# Side-chain edits at the interface between a minibinder and Veillonella MraZ

A glutamate projects from a helix of the Veillonella transcriptional regulator MraZ, placing a charge beside a patch of aromatic and small nonpolar side chains. This surface was the site for a series of variants of a 90-residue minibinder. All structures and outcomes described here were computed, and none was measured.

Target sequence: MMFMGEYSHTIDTKGRLIIPAKLREQLGDSCIMTKSLDNCLAIYTYEVFEAKATQLAAQSNGKASVRGLKRSIFANANELEFDKQGRILVPATLRNYAFLKKEAVVIGAGDHVEIWSREHWDAYSADMDANMEALTENMEGLIF

Starting binder sequence: NPADQLAEPALKRFLDALAQIREKHKDKGPFGAMAKDFSAAFKAFYKVEAQAKQVEKNLPPRERRQARRGKRRRLREGFRNFMRVYYFLN

In the starting model, the binder's second and third helices met the target around that glutamate, Glu50. Each candidate was made from the best design so far, termed the baseline, and compared with it. Edits were carried forward only where stated.

## Candidate 1: F79N

For F79N, the predicted direction of binding was downward. Phe79, on the binder's third helix, had rested against target Ile32, Tyr46, Phe49, Glu50 and Glu79. With asparagine, no reliable binding arrangement emerged. A small polar amide was probably a poor substitute for a ring in this largely nonpolar recess.

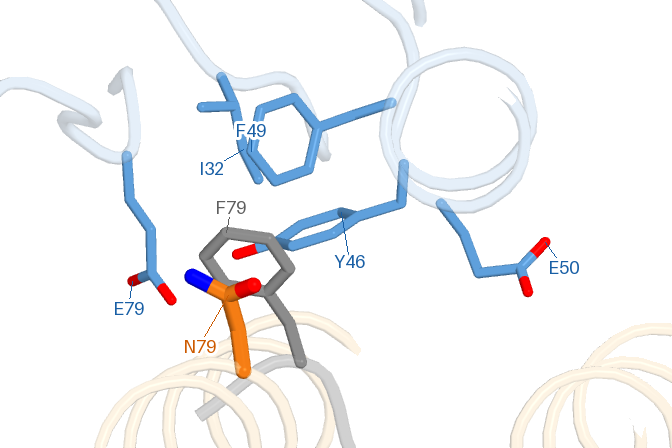
F79N, with the old side chain in gray, the new one in orange, and target Ile32, Tyr46, Phe49, Glu50 and Glu79 in blue. Dashes in these pictures mark polar contacts in a single prediction; the discussion ignores those that don't recur across predictions.

## Candidate 2: F31S

The edit considered here was F31S, and predicted binding improved greatly. Phe31, in a binder loop, had only grazed target Ala57 and Ala58, whereas Ser31 formed a hydrogen bond with Ala57, backbone to backbone. Binder Pro30 also reached target Asn61 and binder Met83 reached target Phe49, although binder Leu75 eased off target Tyr46. Removing the bulky ring may have let the loop settle more closely. This candidate became the baseline.

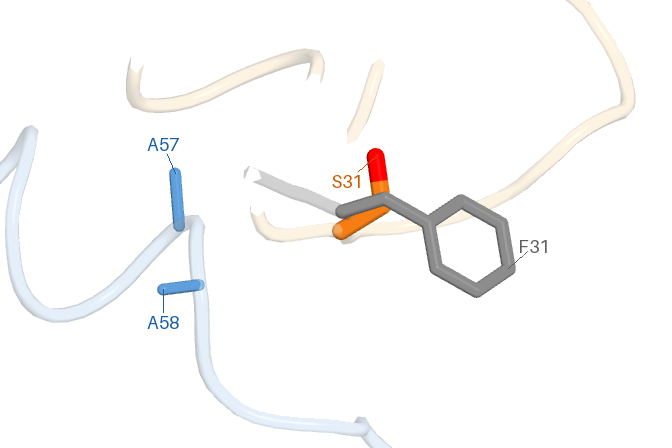
F31S beside target Ala57 and Ala58.

## Candidate 3: R72H and N90Y

The binder with R72H and N90Y was predicted to bind far less avidly than the baseline. Binder Arg72 had lain against target Asp29, while the terminal Asn90 had hydrogen-bonded to target Lys70 and, through its backbone, Asn61. The candidate could not be placed with confidence. A shorter, mostly neutral histidine may suit the aspartate poorly, and tyrosine may crowd the terminus, but the effects were not separable.

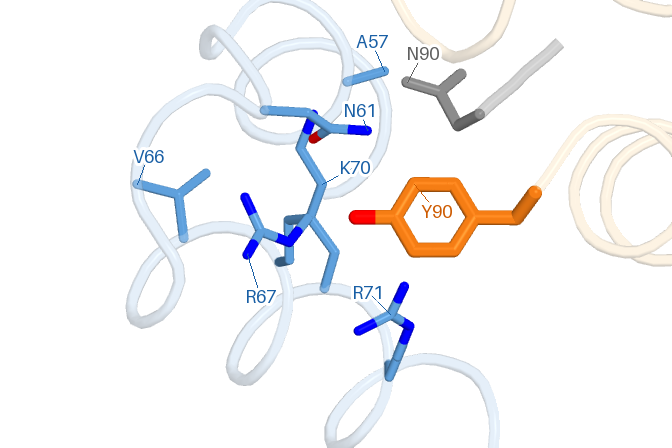
N90Y among target residues including Ala57, Asn61 and Lys70.

## Candidate 4: F38H

F38H was expected to weaken the complex substantially. Phe38, on the binder's second helix, had covered target Thr54, and the histidine variant yielded no dependable model of the complex. The threonine's methyl group plausibly favored a nonpolar ring over the smaller, more polar imidazole.

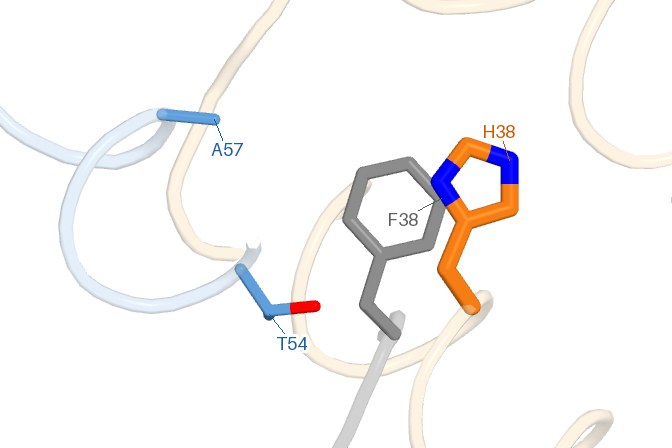
F38H next to target Thr54 and Ala57.

## Candidate 5: S39T and Y46R

In the predictions, S39T with Y46R made a much looser binder. Binder Ser39 had scarcely reached target Thr54, but binder Tyr46 had leaned on target Glu47 and Glu50 and hydrogen-bonded to the latter. Although arginine might seem suited to these acids, the candidate's position on the target was uncertain. Loss of the tyrosine ring or addition of a β-branched residue within the helix could each have contributed.

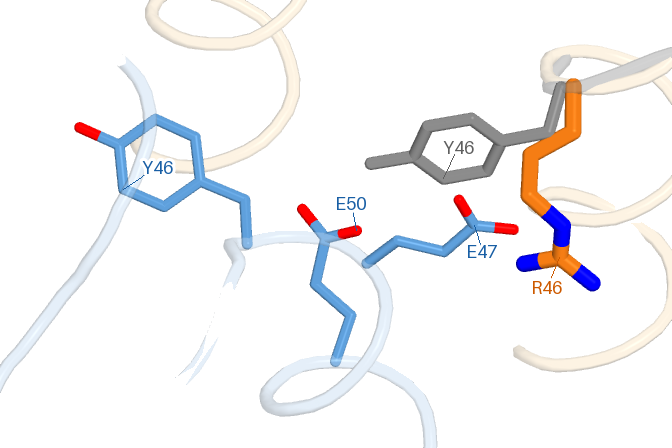
Y46R, with the variant laid onto the earlier design's pose, near target Tyr46, Glu47 and Glu50.

## Candidate 6: F79Y and N90T

With F79Y and N90T, computed binding moved sharply downward. No convincing pose remained. Tyrosine added a hydroxyl that may have been hard to accommodate where binder Phe79 met target Ile32 and Phe49. Threonine may also have failed to reproduce the hydrogen bond from binder Asn90 to target Lys70, so neither edit could be blamed alone.

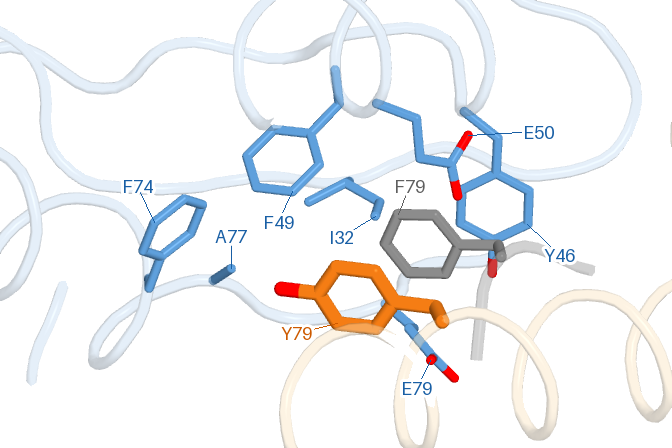
F79Y surrounded by target residues including Ile32, Tyr46, Phe49 and Phe74.

## Candidate 7: P30D and F82N

This candidate combined P30D and F82N, and predicted binding worsened markedly. Binder Pro30 had touched target Ala57 and Asn61, and binder Phe82 had lain over target Glu50 and Ala53. The variant lacked a trustworthy placement. Both edits exchanged nonpolar surface for polar groups, which are costly to bury without hydrogen-bond partners, a possible reason for the decline.

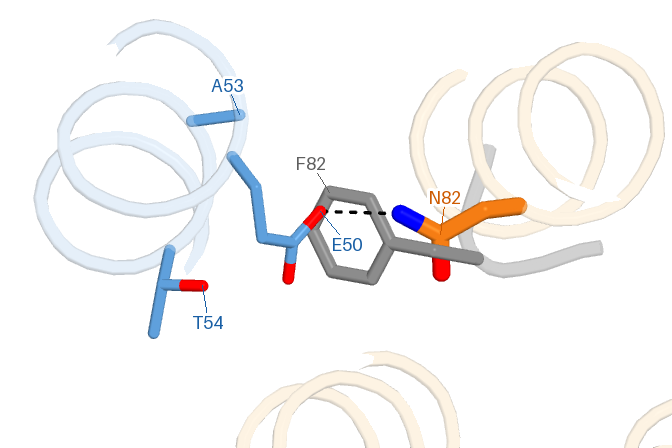
F82N opposite target Glu50, Ala53 and Thr54.

## Candidate 8: L75I

The L75I binder was expected to bind much less avidly than the baseline. Binder Leu75 had only brushed target Ser30 and Tyr46. Isoleucine packed against that tyrosine, and binder Arg76 gained a salt bridge to target Glu81, but binder Pro30 and Ala35 lost contact with target Ala57. The local contacts did not explain so large a drop; β-branching may have altered how the helix sat.

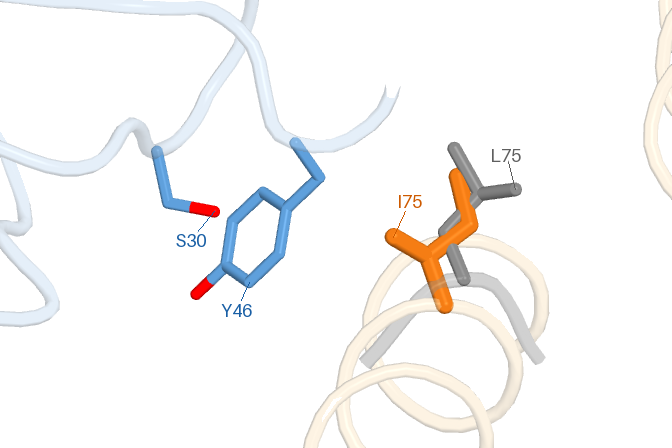
L75I beside target Ser30 and Tyr46.

## Candidate 9: F42L and Y86F

Together, F42L and Y86F were expected to strengthen the complex. Binder Leu42 preserved the contact with target Glu50. Binder Phe86 still met target Ala53, Ala57 and Phe74, while giving up the tyrosine's hydrogen bonds to the alanine backbones. Binder Tyr46 gained a hydrogen bond to the backbone of target Glu47. The hydroxyl at position 86 thus appeared dispensable, although the gain could not be assigned to either edit. Both entered the baseline.

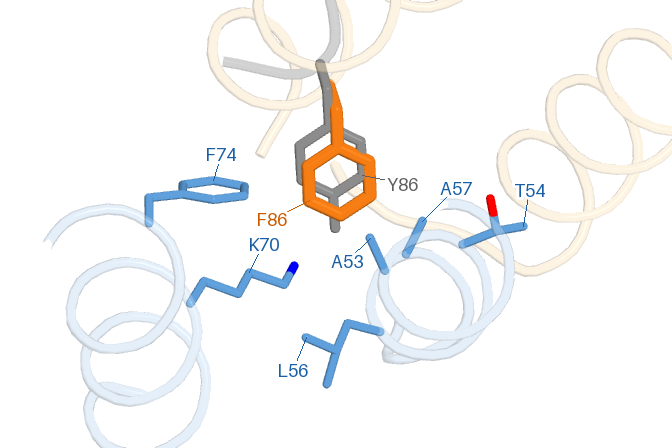
Y86F among target residues including Ala53, Ala57 and Phe74.

## Candidate 10: P30S and Y46R

P30S with Y46R gave a binder modelled as looser than the baseline. Binder Ser30 exchanged the proline's contact with target Ala57 for a hydrogen bond to target Lys70. Binder Arg46 stayed against target Glu47 and formed a salt bridge with Glu50, but lacked the tyrosine's packing on Glu50 and its bond to the Glu47 backbone. Binder Leu75 also left target Ser30. The new polar interactions apparently did not repay these losses.

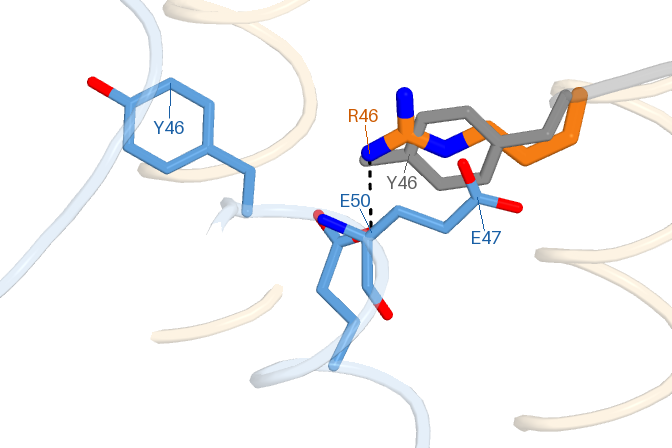
Y46R facing target Tyr46, Glu47 and Glu50.

## Candidate 11: Y46V and F79A

For Y46V with F79A, the predicted direction of binding was steeply downward. Valine could not offer the hydrogen bonds that binder Tyr46 had made to target Glu47 and Glu50, and alanine was presumably too short to fill the recess occupied by binder Phe79. With both rings removed, no well-defined complex was obtained.

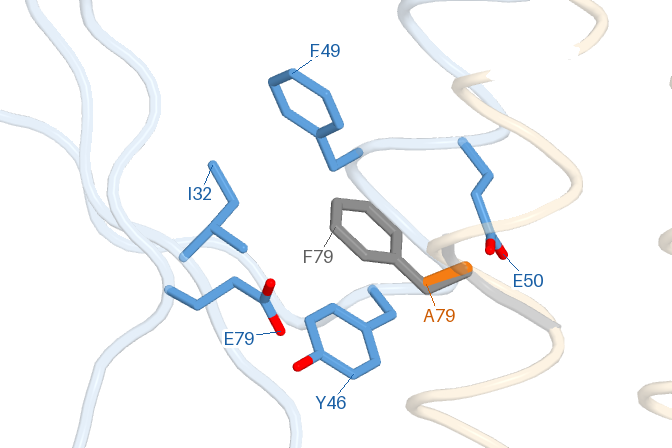
F79A, with the variant laid onto the earlier design's pose, near target Ile32, Tyr46, Phe49, Glu50 and Glu79.

## Candidate 12: L42R and Y87W

The edits here were L42R and Y87W, and computed binding worsened. Binder Arg42 kept contact with target Glu50 and added Ala51, but formed no salt bridge. Binder Trp87 lay against target Phe74, as the tyrosine had. Binder Tyr46 lost its hydrogen bond to the backbone of target Glu47. An unpaired charge or the extra bulk may have been unfavorable, though the contacts offered no clear cause.

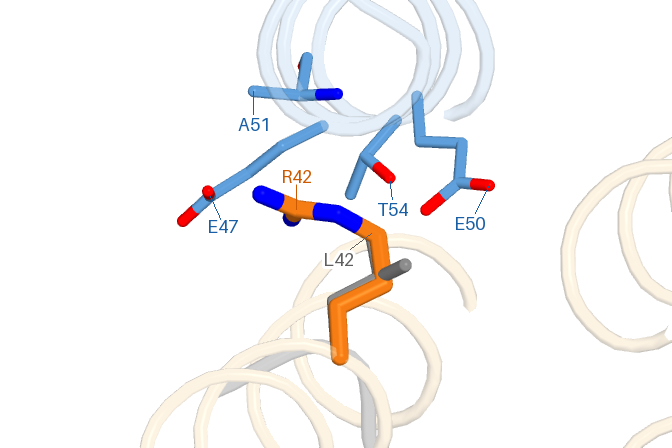
L42R alongside target Glu47, Glu50, Ala51 and Thr54.

## Candidate 13: P30R and Y87F

The binder with P30R and Y87F was predicted to bind about as avidly as the baseline. Neither new residue held a lasting contact, whereas binder Pro30 had touched target Ala57 and binder Tyr87 had touched target Phe74. The backbone hydrogen bond between binder Ser31 and target Ala57 also disappeared, suggesting that it was not the whole explanation for the benefit of F31S. The edits were not retained.

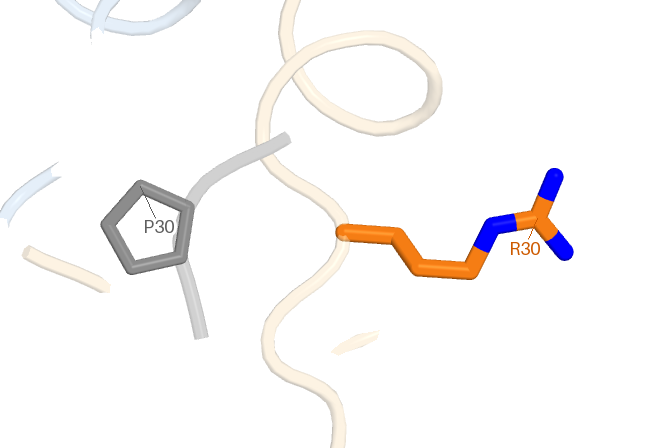
P30R, with the old binder laid onto the new pose and no target residue close enough to be drawn.

## Candidate 14: R80V and N90H

R80V with N90H was expected to weaken the complex. Valine removed the salt bridge from binder Arg80 to target Glu79 and found no stable partner, although binder Arg76 took up a bridge to that glutamate. Binder His90 kept the hydrogen bond to target Lys70 and added packing against Lys70 and Ala57, while binder Tyr87 bonded to the backbone of target Phe74. Losing Arg80 may have outweighed these gains, but that edit was not tested alone.

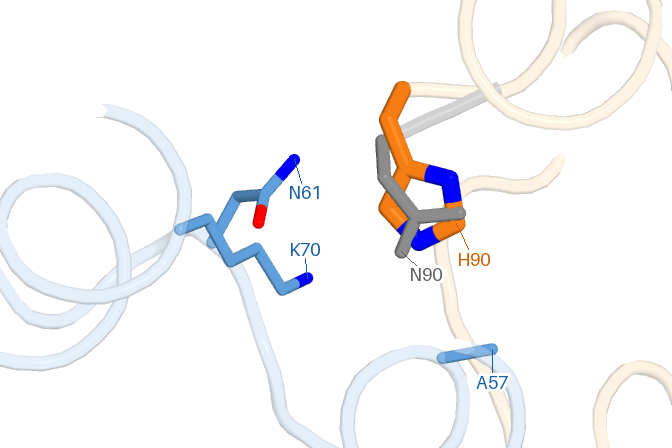
N90H near target Ala57, Asn61 and Lys70.

## Candidate 15: F79V and F86V

F79V with F86V was predicted to make a far looser binder. The rings of binder Phe79 and Phe86 had seated the third helix near target Phe49 and Phe74, respectively, and without them no secure pose was found. Valine is nonpolar but short and less favorable in helices, so hydrophobicity alone seemed insufficient at one or both positions.

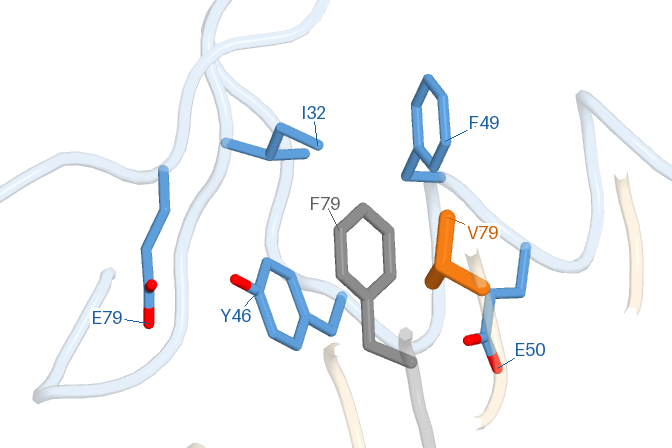
F79V opposite target Ile32, Tyr46, Phe49, Glu50 and Glu79.

## Candidate 16: F79G

With F79G, modelled binding turned strongly downward. Binder Gly79 only skimmed target Tyr46 and Glu50, and the ring's contacts with target Ile32, Phe49 and Glu79 were gone. The salt bridge to target Asp29 passed from binder Arg72 to Arg68. Glycine probably left the recess empty and may also have destabilized the helix.

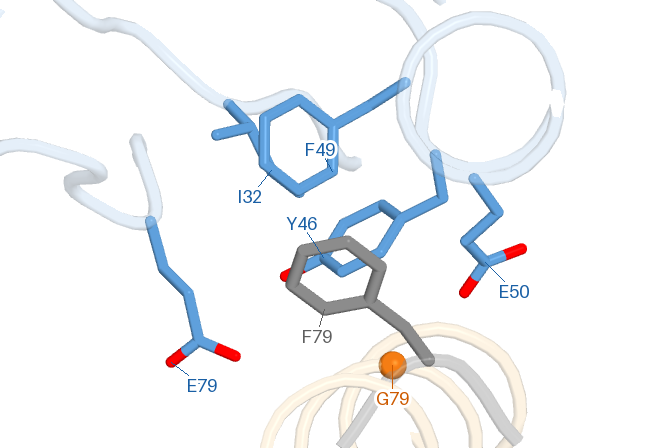
F79G beside target Ile32, Tyr46, Phe49, Glu50 and Glu79.

## Candidate 17: L42Y and F86W

This candidate paired L42Y with F86W, and predicted binding held roughly level. Binder Tyr42 extended beyond target Glu50 to Ala51 and Thr54. Binder Trp86 kept contact with target Ala53 and Phe74, exchanged Ala57 for Lys70, and hydrogen-bonded to the Ala53 backbone. Binder Phe38 also reached target Ala57. The broader contact brought no evident net benefit, and the baseline was unchanged.

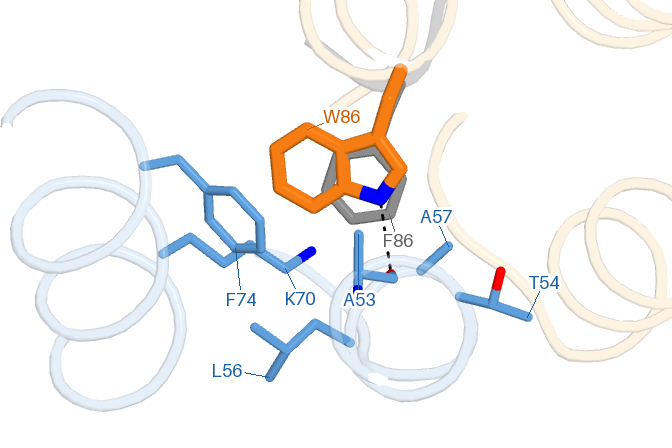
F86W among target residues including Ala53, Ala57, Lys70 and Phe74.

## Candidate 18: F86I and N90Q

The binder with F86I and N90Q was expected to bind more avidly than the baseline. Binder Ile86 kept contact with target Ala57 and Phe74 but released Ala53. Binder Gln90 preserved the hydrogen bond to target Lys70, packed against Ala57, bonded to the Ala57 backbone, and used its own backbone to bond to target Asn61.

Elsewhere, binder Pro30 met target Ala58 and binder Tyr87 bonded to the backbone of target Phe74. Binder Ser31 lost its bond to target Ala57, and binder Ala35 lost contact with both alanines. Glutamine's longer reach may have complemented the smaller residue at position 86, although neither edit was isolated. Both were kept.

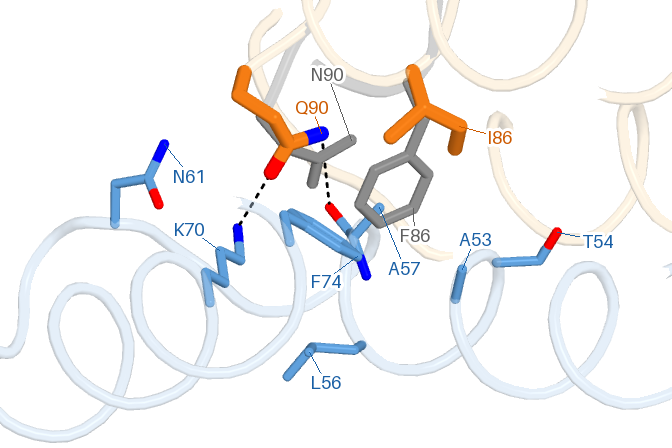
F86I and N90Q with target residues including Ala53, Ala57, Asn61, Lys70 and Phe74.

## The combined edits: F31S, F42L, Y86I and N90Q

Candidate 18 was the best design overall. It ranked far above the start in predicted binding, and its interface was modelled with confidence.

Final binder sequence: NPADQLAEPALKRFLDALAQIREKHKDKGPSGAMAKDFSAALKAFYKVEAQAKQVEKNLPPRERRQARRGKRRRLREGFRNFMRVIYFLQ

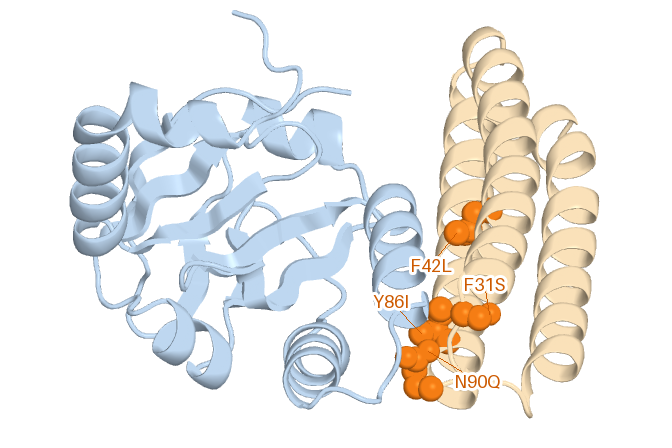
The whole final complex, with the target in pale blue, the binder in pale orange, and side chains that differ from the start as orange spheres.

## What the predictions favored at this site

The predictions favored a nonpolar core built around binder Phe79, seated against target Ile32, Tyr46 and Phe49. Every candidate that replaced it fared worse, whether the substitute was smaller, polar or hydroxylated. Binder Phe38 over target Thr54 was strongly preferred to histidine, and binder Leu75 to isoleucine. Paired edits gave less direct support for keeping binder Tyr46 and Phe82 around target Glu50, and binder Arg72 and Arg80 opposite target Asp29 and Glu79, respectively.

Other binder positions allowed more variety. Serine was much preferred to phenylalanine at loop position 31. Position 42 accepted leucine or an aromatic ring, and position 86 accepted several sizeable hydrophobic side chains against target Phe74. The best combination set Ile86 beside Gln90, which hydrogen-bonded to target Ala57, Asn61 and Lys70.

The predictions argued against shrinking the core rings or making them polar. They also gave no support to placing arginine at binder position 42 or 46 merely because target Glu50 lay nearby: the designs with the best predicted binding surrounded that glutamate with uncharged side chains and offered it a tyrosine hydrogen bond.